# Reading a nanobody interface on a Priestia helix-turn-helix protein

The surface this nanobody covers is made of short helical stretches and the loops beside them, where aromatic and aliphatic side chains lie among polar and charged ones. It belongs to our target, a helix-turn-helix domain-containing protein from Priestia.

Target sequence: MPRPSNKRSKLGRFLEKHGYNRKQLGDMANLNRSTVTRLYNDSSYMPSGSTISKVMKALRKLDPSLKAEDFFDV

Starting nanobody: QLQLVESGGGLVQAGGSLRLSCTASGFFASMGWFRQGPGKEREFVASIEILRGRTYYADSVKGRFTISRDNAKNTLYLQMNSLKSEDTAVYYCATQTEYKGRLTRVEDVDYWGKGTRVTVSS

Every structure here is a model, and every effect on binding is a computed judgment of that model's interface, with nothing measured. Residues are numbered sequentially along each chain, without an antibody scheme. Each trial makes one change to the current lead, the best design so far, beginning with the starting nanobody.

## F27E

To begin with a basic question, what does F27E do to predicted affinity? It reduces it. The binder's Phe27 rests against target Tyr20, Gln24, Met28 and Leu62, whereas the glutamate variant cannot be placed reliably. A carboxylate is costly to pull out of water, and this largely nonpolar patch probably offers little in return.

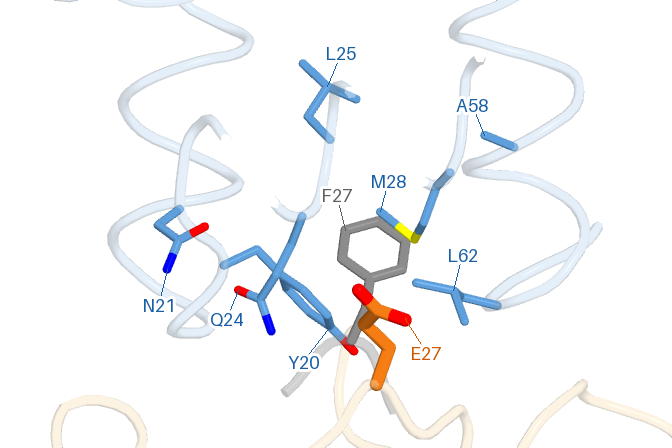
F27E, with the old side chain in gray, the new one in orange and target residues, including Tyr20, Gln24, Met28 and Leu62, in blue. Dashes in these pictures mark polar contacts in a single prediction; the text follows the consensus of the predictions, so the two can differ.

## L51D

Which way does predicted affinity move with L51D? Steeply downward. The binder's Leu51 nestles among target Phe14, His18, Tyr20 and Leu62, and with aspartate there is no trustworthy pose to inspect. Burying a negative charge among these side chains, close to the target's own Asp63, is a likely cause.

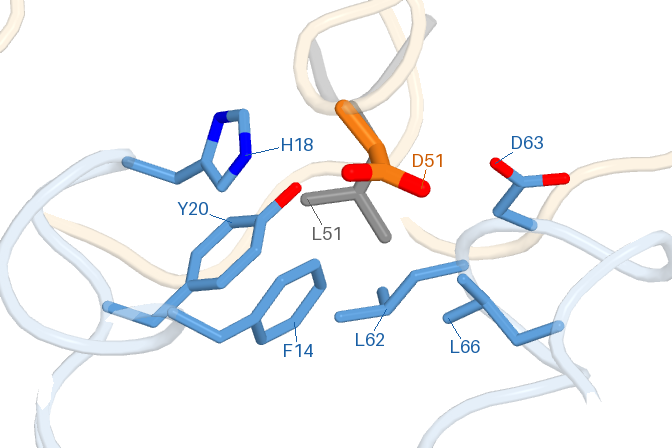
L51D among target Phe14, His18, Tyr20, Leu62 and Asp63.

## L51H

If you tried L51H, what would you anticipate? Essentially no change in modelled binding. His51 keeps leucine's contacts with target Phe14 and His18, exchanges Tyr20 and Leu62 for Asp63 and Leu66, and hydrogen-bonds to Asp63. The new interactions seem to offset the lost ones, and Leu51 stays in the current lead.

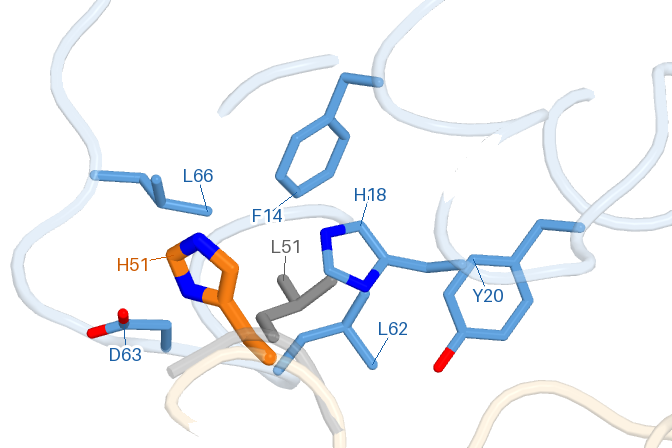
L51H with target Phe14, His18, Asp63 and Leu66.

## G26H

Where does G26H land relative to the current lead? On par in the prediction, so it is not kept. The binder's Gly26 only grazes target Tyr20 and Gln24, and histidine just brushes Gln24. Next door, Phe27 gains target Gly19 while losing Met28 and Leu62, a rearrangement with no evident net cost.

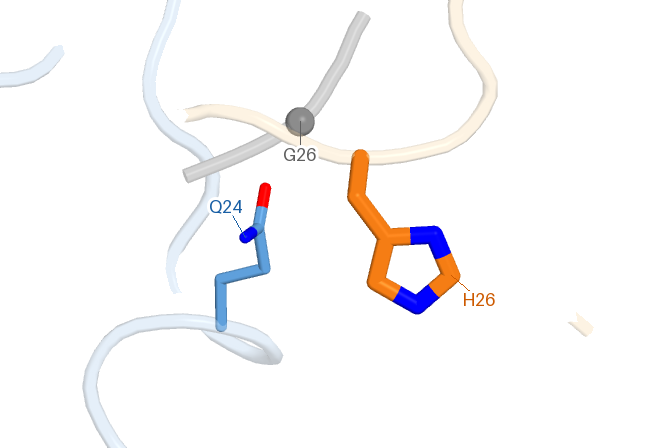
G26H beside target Gln24.

## F28D

Would F28D be a gain or a loss for predicted binding? Neither one. The binder's residue 28 hydrogen-bonds to target Tyr20 through its backbone, which aspartate does just as phenylalanine did. That may explain why such a different side chain is tolerated. Binder Ser25 also gains a backbone hydrogen bond with target Gln24, but the current lead stands.

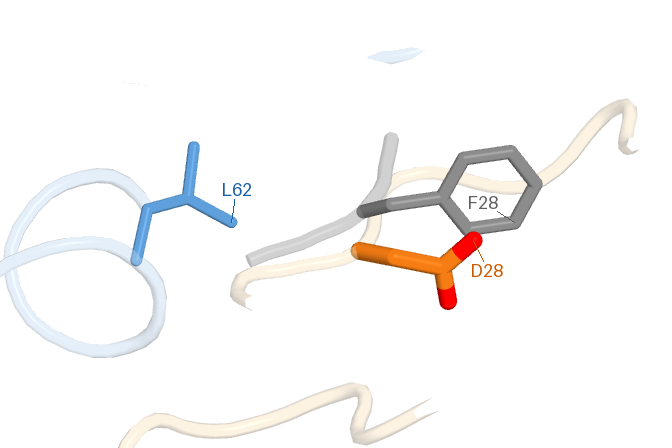
F28D near target Leu62.

## G53E

True or false: G53E changes predicted binding very little. False; it improves. The binder's Gly53 has no consistent contact with the target, while glutamate reaches far enough to lie against target His18. The added packing plausibly accounts for the gain, as no salt bridge appears. G53E is carried forward.

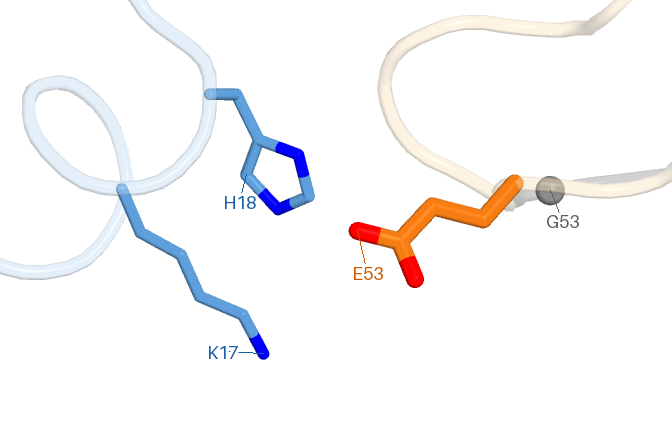
G53E with target Lys17 and His18.

## I50E

What does I50E do to computed affinity? It lowers it. Like isoleucine, Glu50 leans on target Tyr20, and it even adds a hydrogen bond there. Elsewhere, though, binder Phe28 loses its backbone bond to Tyr20, and binder Arg69 and Asn71 lose their bonds to the backbone of target His18 and Lys17, respectively. The new bond apparently cannot repay the disturbed network, so Ile50 stays.

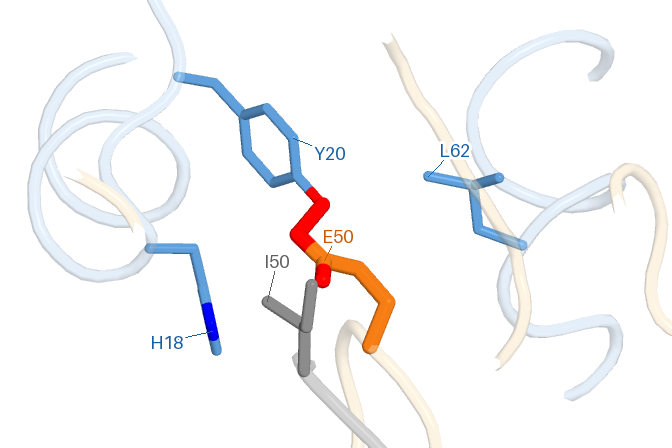
I50E alongside target His18, Tyr20 and Leu62.

## A29Y

In which direction does A29Y send the expected affinity? Downward. The methyl group of binder Ala29 sits against target Leu62, and the tyrosine variant yields no dependable pose. A reasonable inference is that the surfaces approach too closely here to admit an aromatic ring.

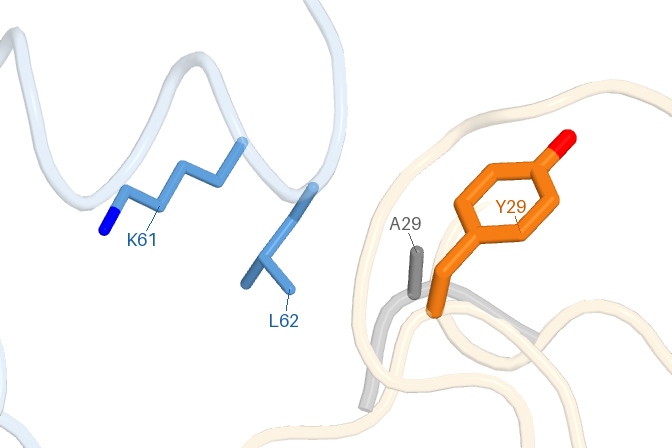
A29Y next to target Lys61 and Leu62.

## A29I

What outcome would you anticipate from A29I? A large decline in predicted binding. Alanine's contact with target Leu62 again gives way to an uncertain model of the complex. Isoleucine is nonpolar, so shape is the likelier problem: it adds bulk and branches right beside the backbone. Ala29 stays.

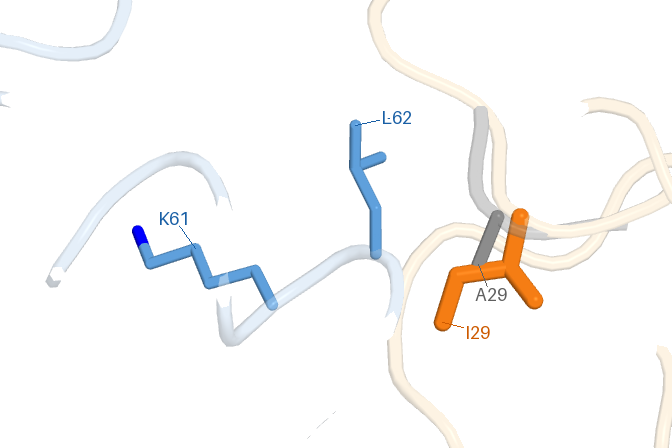
A29I with target Lys61 and Leu62.

## F27H

Where does F27H fall against the current lead? About level in modelled binding. His27 holds on to target Tyr20 and Met28 but lacks phenylalanine's contacts with Gln24 and Leu62. Set beside the glutamate result, this suggests that a flat, mostly uncharged ring supplies much of what the patch needs. Phe27 is retained.

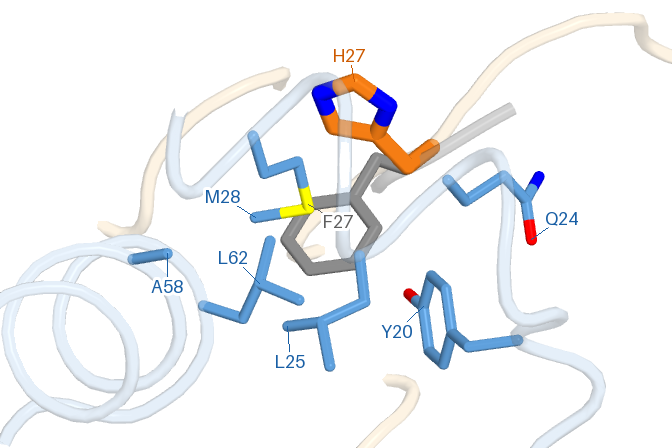
F27H among target Tyr20, Gln24, Met28 and Leu62.

## G26S

Is G26S a gain or a loss? Neither, by the prediction. In the current lead, Gly26 makes a backbone hydrogen bond with target Gln24. Serine bonds to Gln24 and to the backbone of target Gly19, and it touches Tyr20. Meanwhile binder Phe27 lets go of target Met28 and Leu62, perhaps cancelling the benefit, and glycine stays.

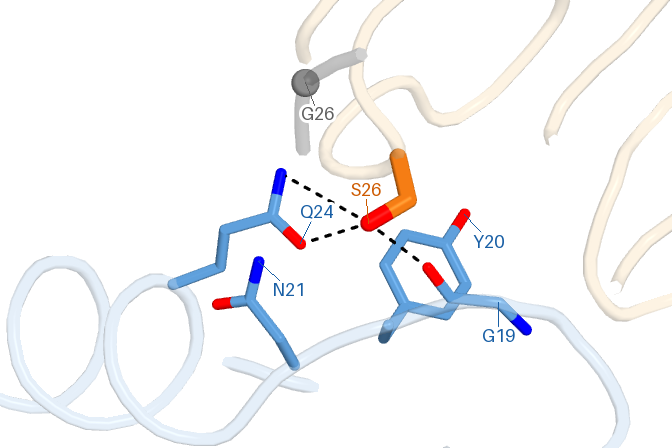
G26S, with the old binder overlaid on the new pose, near target Gly19, Tyr20 and Gln24.

## T97Q

True or false: T97Q makes little difference to computed binding. True. Threonine and glutamine at binder position 97 both merely skim target Lys61 and Leu62. The longer side chain seems to find nothing to engage, and the change is set aside.

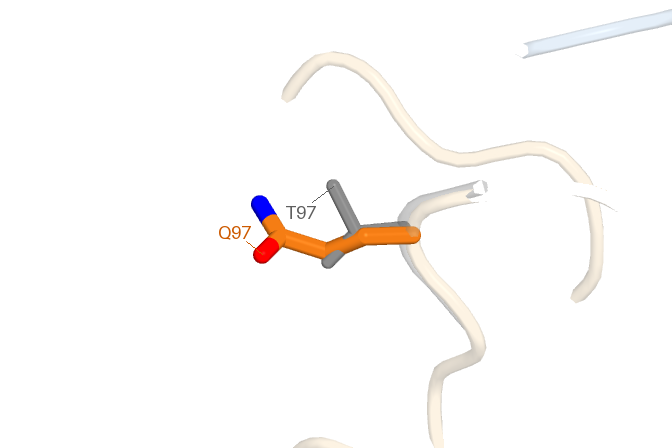
T97Q, with no target residue near enough to be drawn.

## E98Q

And what does E98Q do to predicted affinity? It leaves it alone. The binder's Glu98 lies against target Lys61, and glutamine does the same. You might expect an acid beside a lysine to matter, but this near-identical neutral replacement suggests the charge contributes little. The current lead is unchanged.

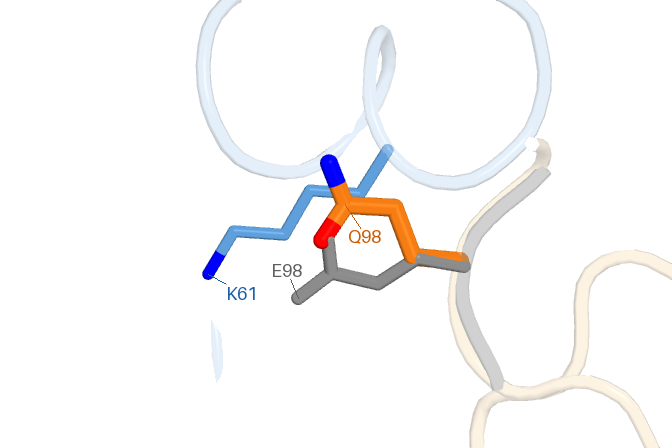
E98Q beside target Lys61.

## E98P

Which way does modelled affinity go with E98P? Sharply upward. Proline keeps the contact with target Lys61, and the differences appear elsewhere: binder Ser25 gains a hydrogen bond to target Gln24, Phe27 reaches target Ala58, and Leu51 loses a contact with target Asp63.

Proline restricts the backbone, so it may steady the loop where binder Tyr99 makes a backbone-to-backbone hydrogen bond with Lys61. The contacts alone do not explain so large a gain. E98P joins G53E in the current lead.

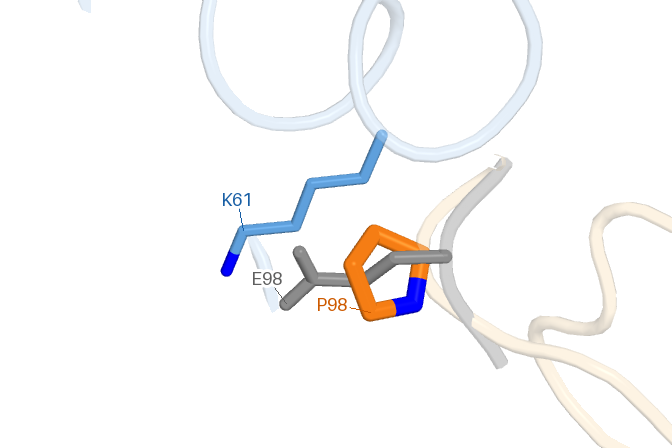
E98P next to target Lys61.

## R52N

If you made R52N, what would you expect? A severe decline in predicted binding. The binder's Arg52 lies along target Asp63 and forms a salt bridge with it, while asparagine makes no lasting contact with the target. Being shorter and neutral, it presumably lacks both the reach and the attraction.

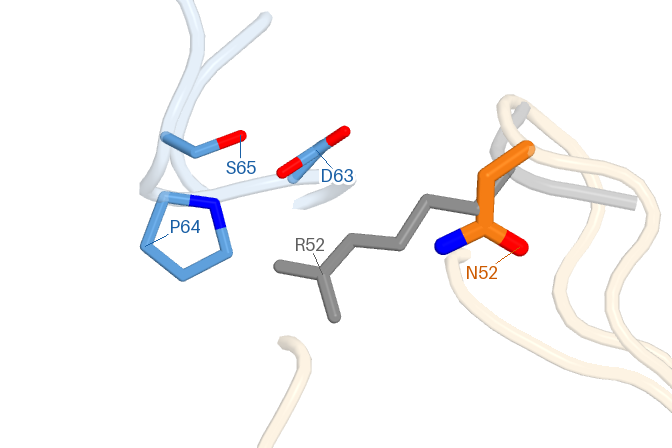
R52N with target Asp63, Pro64 and Ser65.

## L51V

Where does L51V land relative to the current lead? Above it in predicted binding. Leucine touches target Phe14, His18, Tyr20 and Leu62, while valine touches Phe14, Leu62 and Asp63. The contacts give no clear reason for the gain, though a smaller nonpolar side chain may let the loop settle more comfortably. L51V is carried forward with G53E+E98P.

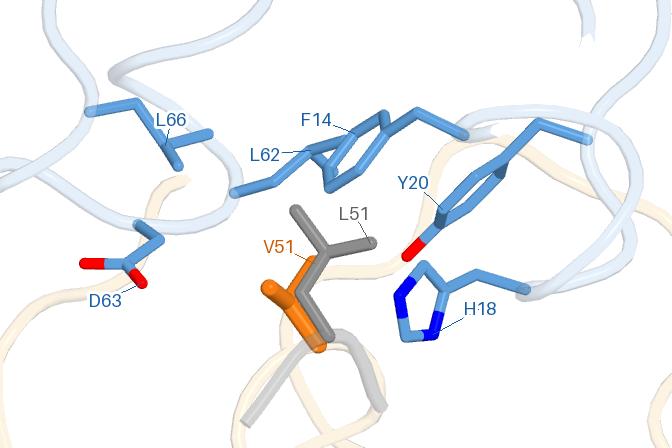
L51V among target Phe14, His18, Tyr20, Leu62 and Asp63.

## R52Y

Would R52Y be a gain or a loss for computed binding? A heavy loss. Tyr52 still touches target Asp63, but the salt bridge is gone, and binder Phe27 slips away from target Leu25. Asparagine and tyrosine differ greatly in size yet both lack a positive charge, which points to the charge pairing as the important feature. Arg52 stays.

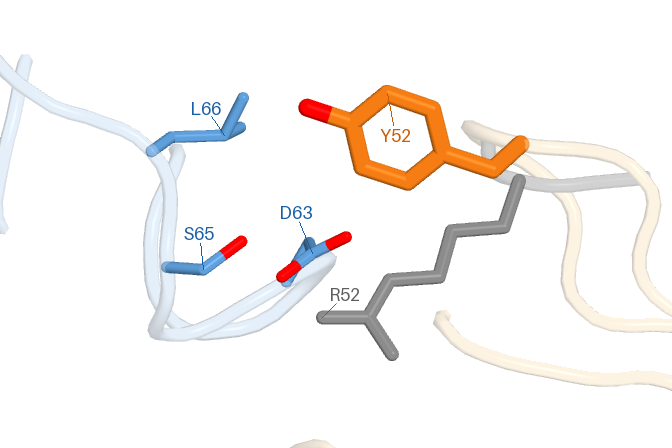
R52Y near target Asp63, Ser65 and Leu66.

## G26L

True or false: G26L hardly alters predicted binding. False; it deteriorates greatly. Glycine lightly brushes target Tyr20 and Gln24, and leucine only Gln24. Around it, binder Ser25 switches to a backbone hydrogen bond with Gln24, Phe27 loses target Ala58, and Val51 loses target Leu62.

The harm therefore looks indirect. Size alone is not a sufficient explanation, since histidine is tolerated here, albeit in an earlier lead. Gly26 stays.

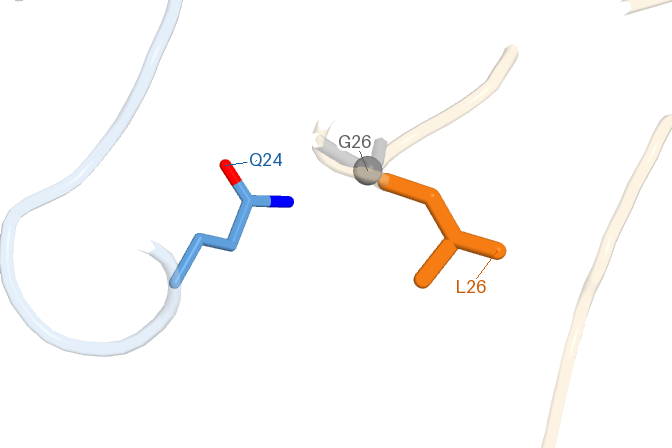
G26L beside target Gln24.

## G53E+L51V+E98P

Which design ranks highest overall? It is G53E+L51V+E98P, predicted to bind far better than the start, with a confidently modelled interface.

Final nanobody: QLQLVESGGGLVQAGGSLRLSCTASGFFASMGWFRQGPGKEREFVASIEIVRERTYYADSVKGRFTISRDNAKNTLYLQMNSLKSEDTAVYYCATQTPYKGRLTRVEDVDYWGKGTRVTVSS

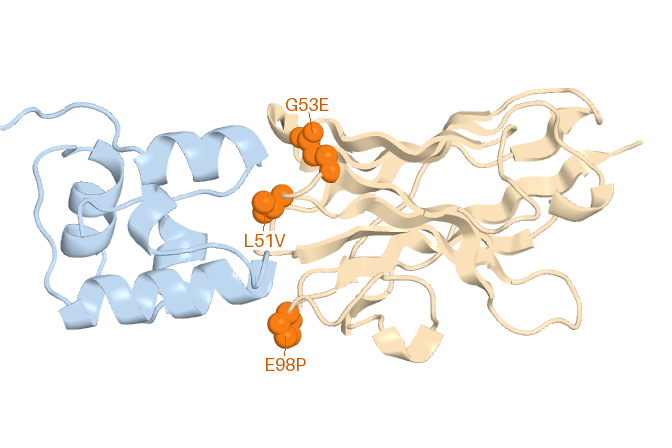
The whole final complex, with the target in pale blue, the binder in pale orange and the side chains of G53E+L51V+E98P as orange spheres.

So what does this target want from a binder? The predictions favor well-fitted, uncharged side chains over the surface around target Tyr20 and Leu62. That means a ring at binder position 27, a small alanine at 29, isoleucine at 50 and a compact nonpolar residue at 51, where valine ranks best among those tried. Around that patch, they favor Arg52 paired with target Asp63, Glu53 against target His18 and Pro98 against target Lys61.

Hydrogen bonds involving backbone atoms complete the modelled interface. Binder Phe28 bonds to target Tyr20, Ile50 and Arg69 to His18, Asn71 to Lys17, Asn74 to Gly19, and Tyr99 to Lys61. The side chains at binder positions 28 and 97 appear more forgiving, although each is tested with only one replacement.

In the binder, the predictions argue against acidic residues at 27, 50 and 51, extra bulk at 29, leucine at 26 and loss of the positive charge at 52. They also favor judging any new hydrogen bond by what happens to the contacts around it.